Designing a minibinder against a SocA-like Panacea domain protein

The target is an antitoxin SocA-like Panacea domain-containing protein from Actinomycetes.

Target sequence: MTVSARDVAAALRDRLPGLSTTKLHKLLYYCQGHHLAAFGEPLFSESIVAWDLGPVVSALWGEEKYAVQIPDATLLPKELDEAELNTVGYVISRYGTLSAGDLVRLTHSEVPWKAADNIRQVTGEKRAKIELDWIKKYFEDKEAQDDTEERPHLDEAKLAQWLAGAEARRDRSRQRDSREEIRARLTSGG

Starting binder sequence: MDEKKLKILKMALKSLAYDIKKEKGVKNIKEALKKLKDKGYSIILVLEAFPNIEEAEEAIKNEK

A model of the two together, with the target as the first chain:
């Protein structure tokens, strides 16, 4: 079951205190794009639209602009699973130190925003949907280029070997909670 | 092989590489992992995949 853009926004705000609305929406866009490239499926189902300041998640923008209050515990953000959380973490690592203005300029230079911007210029509409297929294609191509030129270049076959070895060690040793042991090594190795 | 776990591991390692490259003061992978954990990222799969952190560092240095 897919999390909402609001759930992802909550995860971003927890990790980046004081996150501006403009920057939040650019990071949401990059979360969606990199998740599509990495996992083949969207991170959230809400539409992303192009406007003057780059991509925005229109449904979430409307909620915050009209000061919607969500005090009820039944409206608390869902927790992200491991894949979703690592998408957020990756986007924070790659883009999180960029200013909102830098991110606007970056998105303006990218095909998905440009394509939607061209449509809204032709139609006269204030905003145009950035089609999910355009986002997926662009970020898949970007990931392929990153694998050939950008560091690190990760050997998937070797990574698969390491994962298989870890699963075999875990099953054979019958460790009660290997994650707890790993956590202890991090805290005690200092 | 669990293909989803492979993708998760790849993304976590890319995150580490960005933090190390971007963070001039980061001297070793243990420090990078601590910073990544402090930012709230999931690092458990990275630690499970490598029997020791030197191997994780080698995987990240797969650049040159």
């Amino acid at each position: 079951m897919t999390v909402s853009a609001r759930d992802v926004a909550a995860a971003l705000r927890d990790r980046l205190p004081g996150l501006s609305t403009t920057k939040l929406h650019k990071l949401l866009y990059y979360c969606q794009g990199h998740h599509l490239a990495a996992f083949g499926e969207p991170l959230f189902s809400e539409s992303i639209v192009a406007w003057d300041l780059g991509p925005v998640v229109s449904a979430l923008w409307g909620e915050e602009k009209y000061a919607v209050q969500i005090p009820d515990a039944t409206l608390l953000p869902k927790e992200l699973d491991e894949a979703e959380l690592n998408t957020v973490g990756y986007v924070i690592s790659r883009y999180g130190t960029l200013s909102a203005g830098d991110l606007v300029r970056l998105t303006h230079s990218e095909v998905p925003w440009k394509a939607a911007d061209n449509i809204r210029q032709v139609t006269g509409e204030k905003r145009a949907k950035i089609e999910l297929d355009w986002i997926k294609k662009y970020f898949e191509d970007k990931e392929a280029q990153d694998d050939t030129e950008e560091r690190p270049h990760l050997d998937e076959a070797k990574l698969a070997q390491w994962l298989a070895g870890a699963e075999a060690r875990r099953d054979r040793s019958r460790q009660r909670d290997s994650r707890e042991e790993i956590r202890a090594r991090l805290t005690s190795g200092g | 092989m669990d293909e989803k776990k492979l993708k998760i591991l790849k993304m976590a390692l890319k995150s580490l590489a960005y933090d190390i490259k971007k963070e001039k003061g980061v001297k070793n992978i243990k420090e990078a992992l601590k910073k990544l954990k402090d930012k709230g990222y999931s690092i458990i799969l990275v630690l499970e995949a490598f029997p020791n952190i030197e191997e994780a560092e080698e995987a990240i240095k797969n650049e040159k």

All structures and effects on binding described here are computed predictions, and none has been measured in an experiment.

What does Asn62Leu, in the binder's fourth helix, do to the starting design? It is predicted to leave binding about the same. Asn62 only grazes the target's His153, and leucine finds no lasting partner, so the added hydrophobic surface seems to go unused. The starting design remains the reference, the best design so far, on which each step is built and against which it is judged.

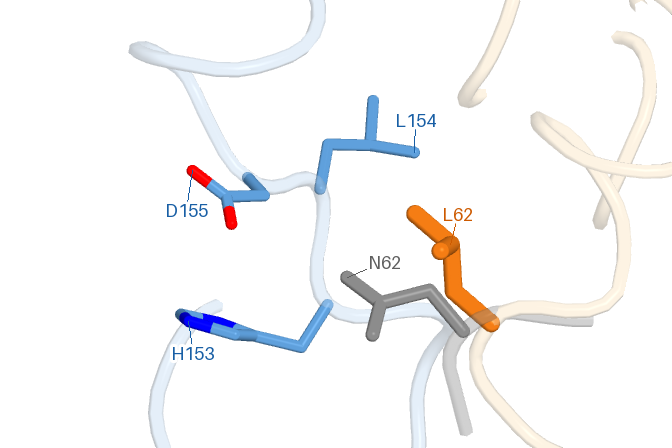
Asn62Leu, with the old side chain in gray, the new one in orange and the target's His153, Leu154 and Asp155 in blue. Here and below, any dashes link polar atoms that lie close in one sampled model; the text follows the consensus of the predictions, so the two can differ.

How about Tyr41Asn, in the loop before the binder's third helix? This mutation is expected to help. Tyrosine rests against the target's Gly89, whereas asparagine makes no consistent contact. Elsewhere, binder Ile8 picks up target Asn86 and binder Lys10 leaves target Leu154. These contacts do not readily explain the gain, but Asn41 is carried forward.

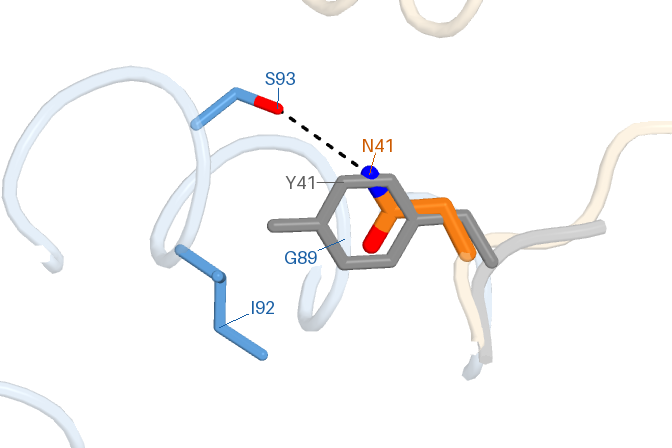
Tyr41Asn beside the target's Gly89, Ile92 and Ser93.

What follows from Lys7Arg + Met11Phe + Lys21Arg + Glu55Trp? The set is predicted to diminish binding and is dropped. In the first helix, Phe11 keeps methionine's contacts with the target's Phe39, Asn86, Thr87 and Tyr90 and adds His34 and Ala38, while Arg7 gains a hydrogen bond to the backbone of target Ala38. The binder's Arg21 hardly reaches the target, and Trp55 has no stable partner. A rigid ring may fit less comfortably than flexible methionine, though no mutation is isolated. Extra contacts need not make a better design.

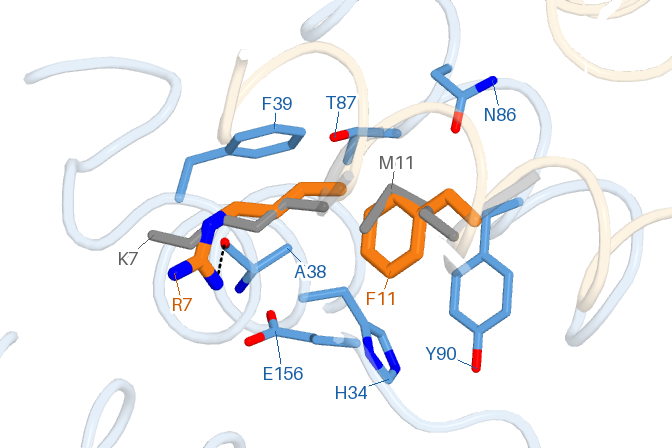
Met11Phe + Lys7Arg with target residues including His34, Ala38, Phe39 and Tyr90.

And Ile8Lys + Met11Ile + Ser15Gly + Glu48Ser? These are expected to hurt badly, so the reference stands. Beforehand, the binder's Ile8, Met11 and Ser15 together cover the target's Phe39, Asn86 and Tyr90, while binder Glu48 is marginal. The mutant cannot be placed reliably on the target, leaving its contacts unknown. Disturbed packing and a helix loosened by glycine are plausible causes.

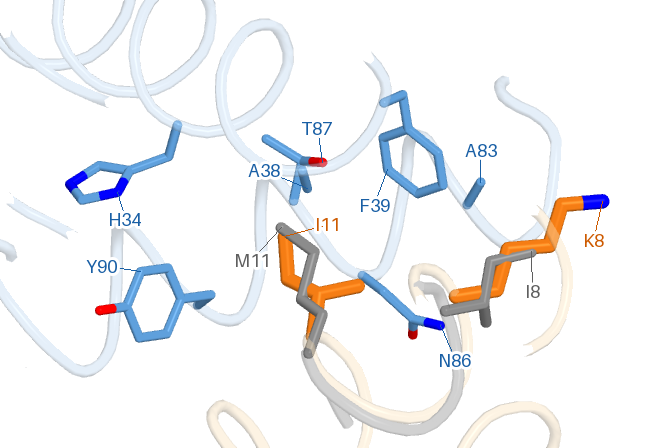
Met11Ile + Ile8Lys with target residues including Phe39, Ala83, Asn86 and Tyr90.

What happens with Glu63Ile + Lys64Ile, at the binder's C-terminus? The pair is predicted to boost binding greatly. Neither original residue holds the target. Now the binder shifts, and Ile63 nestles against the target's Leu154, Lys158, Leu159 and Trp162, with a backbone-to-backbone hydrogen bond to Asp155. This largely nonpolar patch should suit isoleucine better than a charged glutamate. Ile64 only brushes target His153 and Leu154, so it looks less involved, although the mutations arrive together. Both enter the reference.

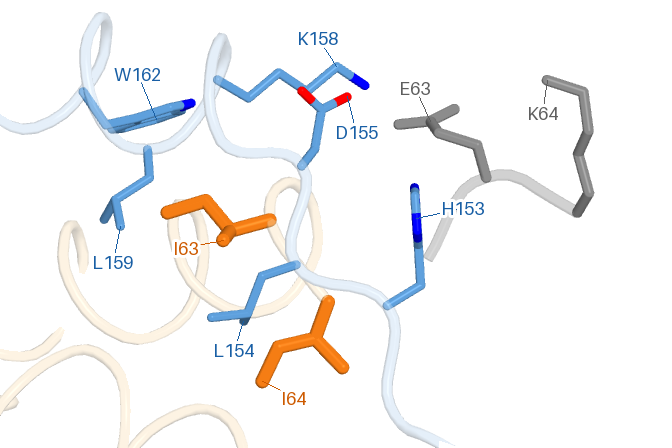
Glu63Ile + Lys64Ile, with the old binder overlaid on the new pose, near the target's Leu154, Asp155, Lys158, Leu159 and Trp162.

Where does Ile43Arg + Glu48Lys + Ala49Gly + Glu55Ile lead? It is predicted to diminish binding sharply and is discarded. The binder's Glu48 and Glu55 give up salt bridges to the target's Arg179 and Arg169, respectively, although Ile55 finds target Trp162. As the binder repositions, residue 43 trades packing against target Leu186 for hydrogen bonds to Gly89 and Ser93. Removing acids from an arginine-rich surface is probably costly, and Gly49 may weaken the binder's third helix.

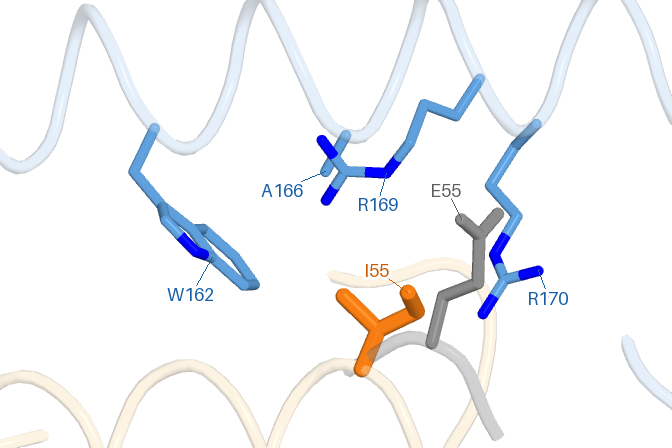
Glu55Ile among the target's Trp162, Ala166, Arg169 and Arg170.

What should we make of Asp19Ser + Asn41Ser? This step is expected to hurt and is not kept. Binder Asp19 hydrogen-bonds to target Ser93, and in the current reference binder Asn41 hydrogen-bonds to both the backbone and side chain of target Asn86. The serines keep none of these bonds. They are polar too, but apparently too short to reach.

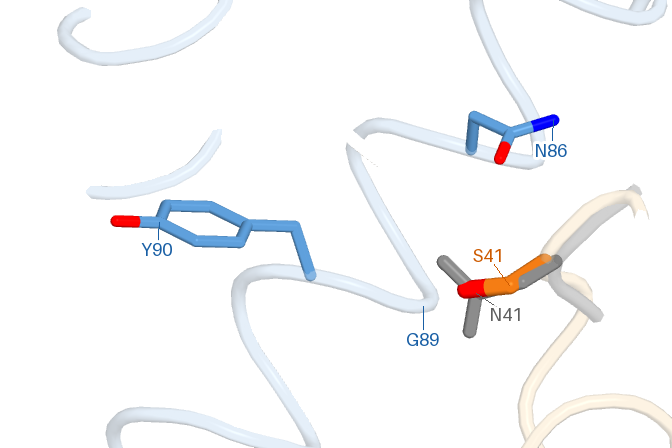
Asn41Ser next to the target's Asn86, Gly89 and Tyr90.

How does Ile8Glu fare on its own? It is predicted to diminish binding, and the reference is unchanged. Isoleucine lies against the target's Phe39, Glu82, Ala83 and Asn86. Glutamate retains most of that packing and adds hydrogen bonds, but these may not repay the cost of partly burying a charge near target Glu82, at least in this sequence.

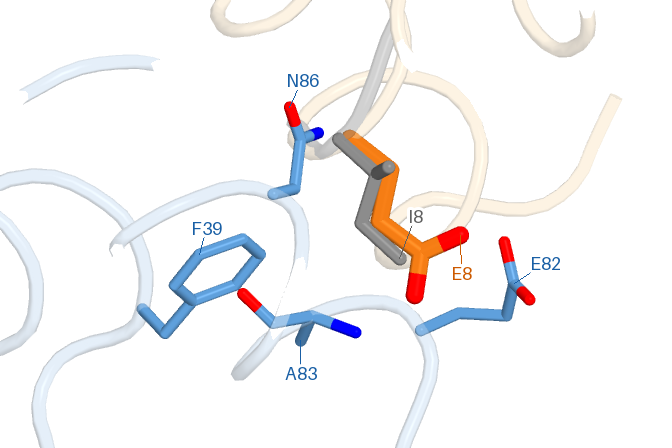
Ile8Glu facing the target's Phe39, Glu82, Ala83 and Asn86.

Next, what of Lys7Arg + Ser15Thr + Phe50Ser + Glu54Asn? Together they are expected to hurt, and none is retained. In the loop after the binder's third helix, Phe50 sits against the target's Trp162 and Leu163, whereas serine offers only a hydrogen bond to Trp162. Arg7 again bonds to target Ala38, Thr15 stays on target Tyr90, and binder position 54 remains unengaged. Lost aromatic packing is a reasonable but unproven explanation.

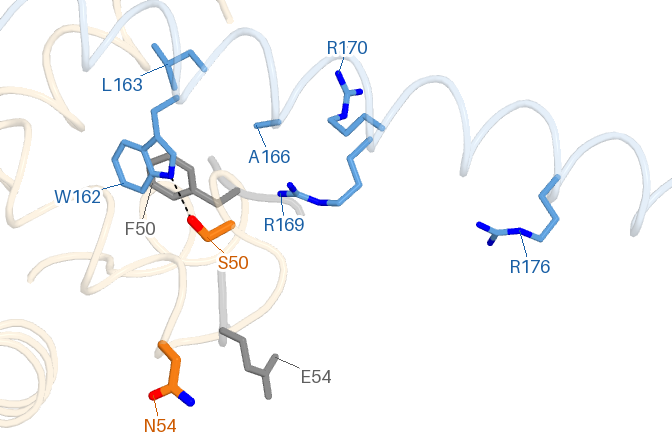
Phe50Ser + Glu54Asn with target residues including Trp162, Leu163, Arg169 and Arg170.

What would Lys14Glu + Tyr18Glu + Leu45Met + Ile53Val do? This combination is predicted to diminish binding severely and is set aside. Reversing the charge at binder position 14 turns a salt bridge with target Glu143 into a close approach of like charges. Replacing Tyr18 removes packing against the target's Tyr90 and Arg94, along with a hydrogen bond to Arg94. These losses probably outweigh new contacts such as that of Met45 with target Glu82. Binder Val53 has no regular partner.

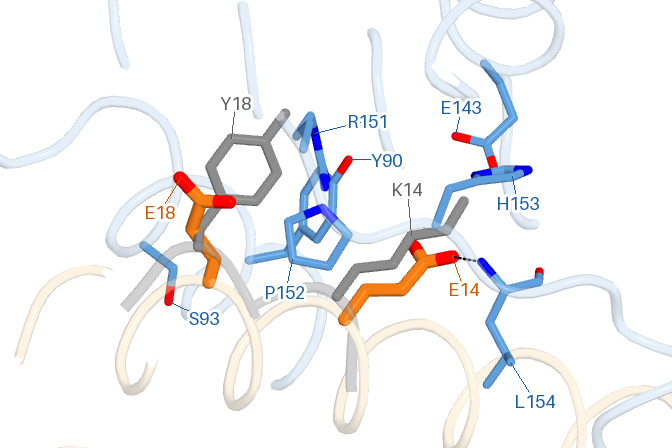
Tyr18Glu + Lys14Glu with target residues including Tyr90, Ser93, Glu143, Pro152 and Leu154.

How does the design respond to Leu16Ile + Ile63Glu? The change is expected to hurt, so the reference holds. Binder position 16 does not engage the target in either form. Glu63, however, loses the hold that isoleucine has on the target's Leu154, Lys158, Leu159 and Trp162. This supports a hydrophobic residue at 63, though Ile16 could also affect the binder's own fold.

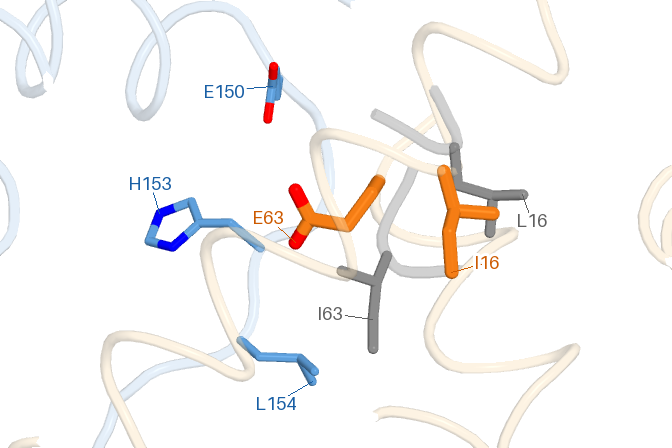
Ile63Glu + Leu16Ile, with the old binder overlaid on the new pose, near the target's Glu150, His153 and Leu154.

What comes of Asp38Asn + Phe50Tyr + Asn52Arg + Glu54Pro? These are expected to hurt a great deal and are left behind. Tyr50 keeps the target's Trp162 but loses Leu163, and the other new residues make no lasting contact. The hydroxyl may be unwelcome beside a nonpolar patch, or proline may alter the start of the fourth helix. The direct contacts alone hardly explain so large a drop.

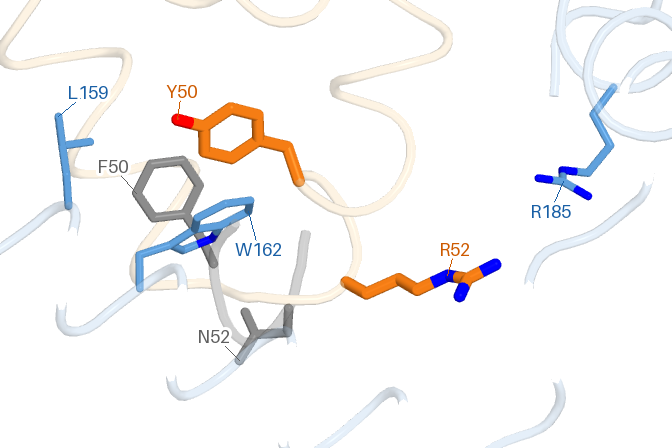
Phe50Tyr + Asn52Arg, with the old binder overlaid on the new pose, and the target's Leu159, Trp162 and Arg185.

What about Ala12Val, in the first helix? Alone, it is predicted to diminish binding and is not adopted. Valine presses against target Asn86, which alanine scarcely reaches. Yet binder Ser42 loses its backbone hydrogen bond to that asparagine, and binder Ile43 loses target Leu186. The added bulk may unsettle neighboring parts of the interface.

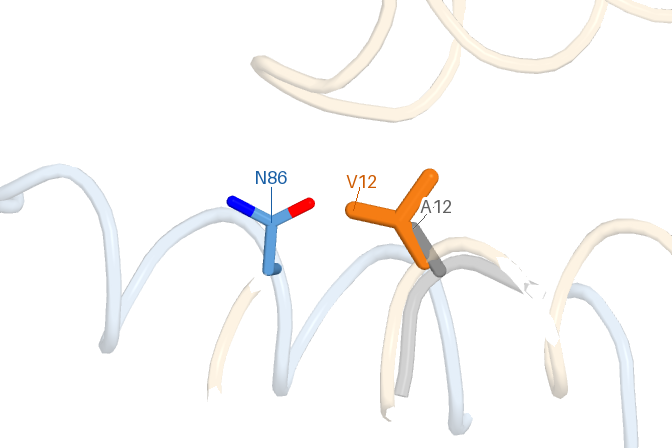
Ala12Val beside the target's Asn86.

Which way does Ser42Asp + Ile63Val go? It is expected to hurt, and the reference stays. Ser42 hydrogen-bonds to target Glu82, a bond lost with aspartate, whose charge would tend to repel that partner. Val63 preserves most of isoleucine's contacts but falls short of target Trp162. Either mutation could be responsible.

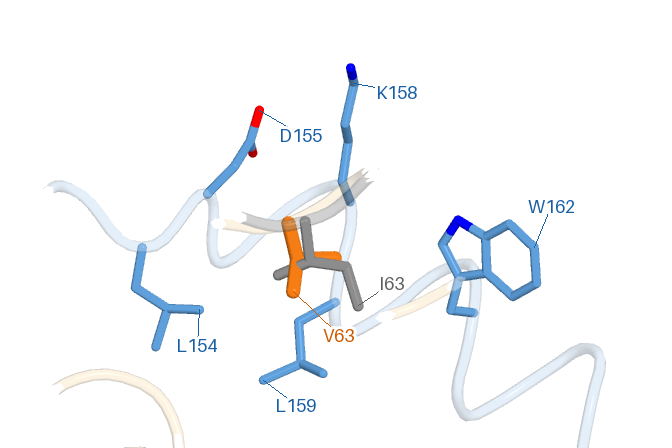
Ile63Val among the target's Leu154, Asp155, Lys158, Leu159 and Trp162.

And if we make Asn41Tyr + Phe50Leu? The pair is predicted to diminish binding substantially, and neither is kept. Tyr41 gains a hydrogen bond to the backbone of target Tyr90 but forfeits those to Asn86. Leu50 touches target Trp162 without Leu163, the same contact that serine and tyrosine lose there. That pattern suggests a preference for phenylalanine, although binder position 50 has not been changed alone.

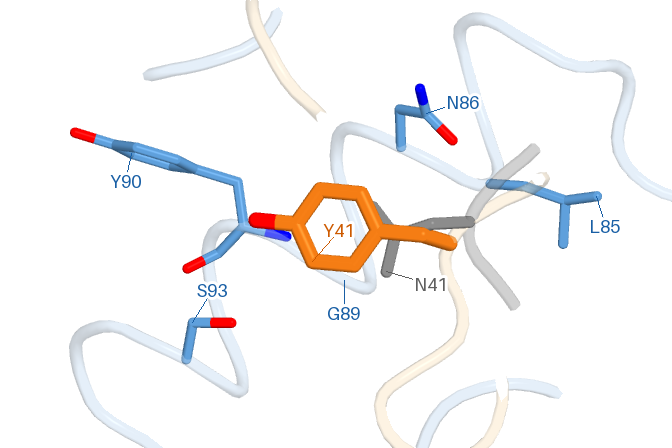
Asn41Tyr with the target's Leu85, Asn86, Gly89, Tyr90 and Ser93.

What do you expect from Lys4Arg + Ile8Glu + Ala12Val + Ile43Leu? This set is predicted to boost binding and becomes the reference. Where Lys4 only skims the surface, Arg4 lies against the target's Phe39 and forms a salt bridge with Glu41. Val12 meets target Asn86, and Leu43 keeps target Leu186. Glu8 sits near the like charge of target Glu82, but binder Lys5 now pairs with Glu82, perhaps easing the repulsion. Since Ile8Glu and Ala12Val are each unfavorable alone, the gain presumably comes from the other mutations or from how they all fit together.

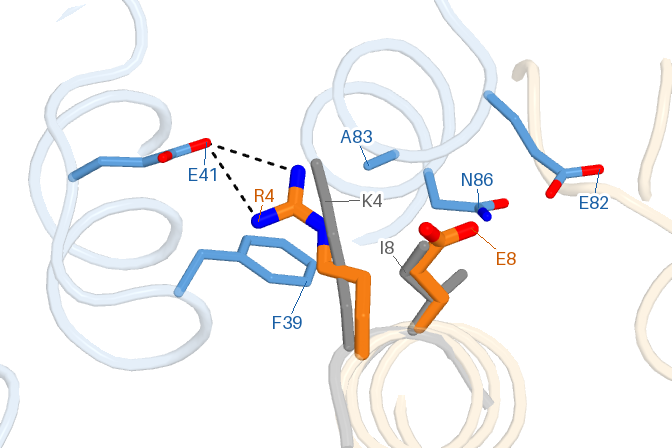
Ile8Glu + Lys4Arg facing the target's Phe39, Glu41, Glu82, Ala83 and Asn86.

How does Leu45Phe, in the third helix, turn out? It is expected to hurt and is dropped. Leucine only grazes the target, while the ring packs against the target's Glu82, Ala83, Asn86 and Arg179. However, binder Lys5 loses its salt bridge to target Glu82, and binder Lys21 its hydrogen bond to the backbone of target Glu150. Although Glu82 is no longer close to binder Glu8, a bulky nonpolar group may be a poor fit in this charged neighborhood.

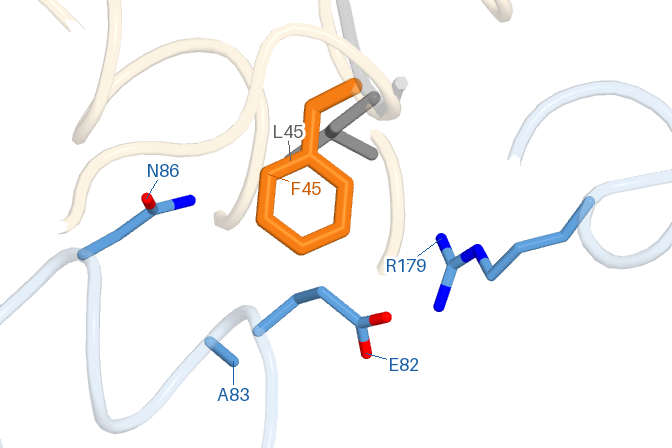
Leu45Phe against the target's Glu82, Ala83, Asn86 and Arg179.

The best design overall therefore carries Lys4Arg + Ile8Glu + Ala12Val + Tyr41Asn + Ile43Leu + Glu63Ile + Lys64Ile, which together are predicted to boost binding greatly over the start.

Final binder sequence: MDERKLKELKMVLKSLAYDIKKEKGVKNIKEALKKLKDKGNSLILVLEAFPNIEEAEEAIKNII

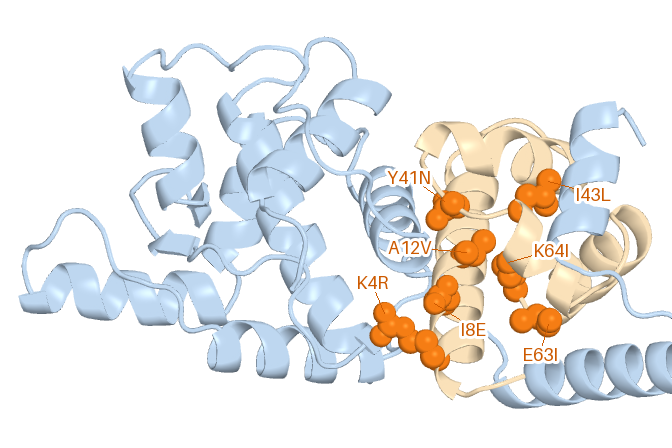
The whole final complex, with the target in pale blue, the binder in pale orange and the side chains that differ from the start as orange spheres.

So what does this target want from a binder? The predictions favor hydrophobic cover for the target's Leu154, Leu159, Trp162 and Leu163, supplied by the binder's Ile63, Phe50, Leu9 and Leu13. Along the first helix, they favor flexible Met11 between target Phe39 and Tyr90, and aromatic Tyr18 against target Tyr90, Arg94 and Pro152. Aliphatic residues at binder positions 43, 44 and 47 cover the area around target Ile182 and Leu186.

Around this packing, the models favor matched polar partners. The binder's basic Arg4, Lys10 and Lys14 meet the target's Glu41, Glu156 and Glu143, and its acidic Glu48 and Glu55 meet target Arg179 and Arg169. Binder Asp19, Asn41 and Ser42 supply hydrogen bonds to target Ser93, Asn86 and Glu82.

The predictions argue against reversing those charges, shortening Asp19 and Asn41, replacing Phe50, making position 63 smaller or acidic, and adding bulk at 45 merely to gain contact. Glycine or proline in the helices also accompanies large predicted losses. Most of these lessons come from grouped mutations, and context matters: the binder's Glu8 and Val12 belong to the best predicted design even though each is expected to hurt alone.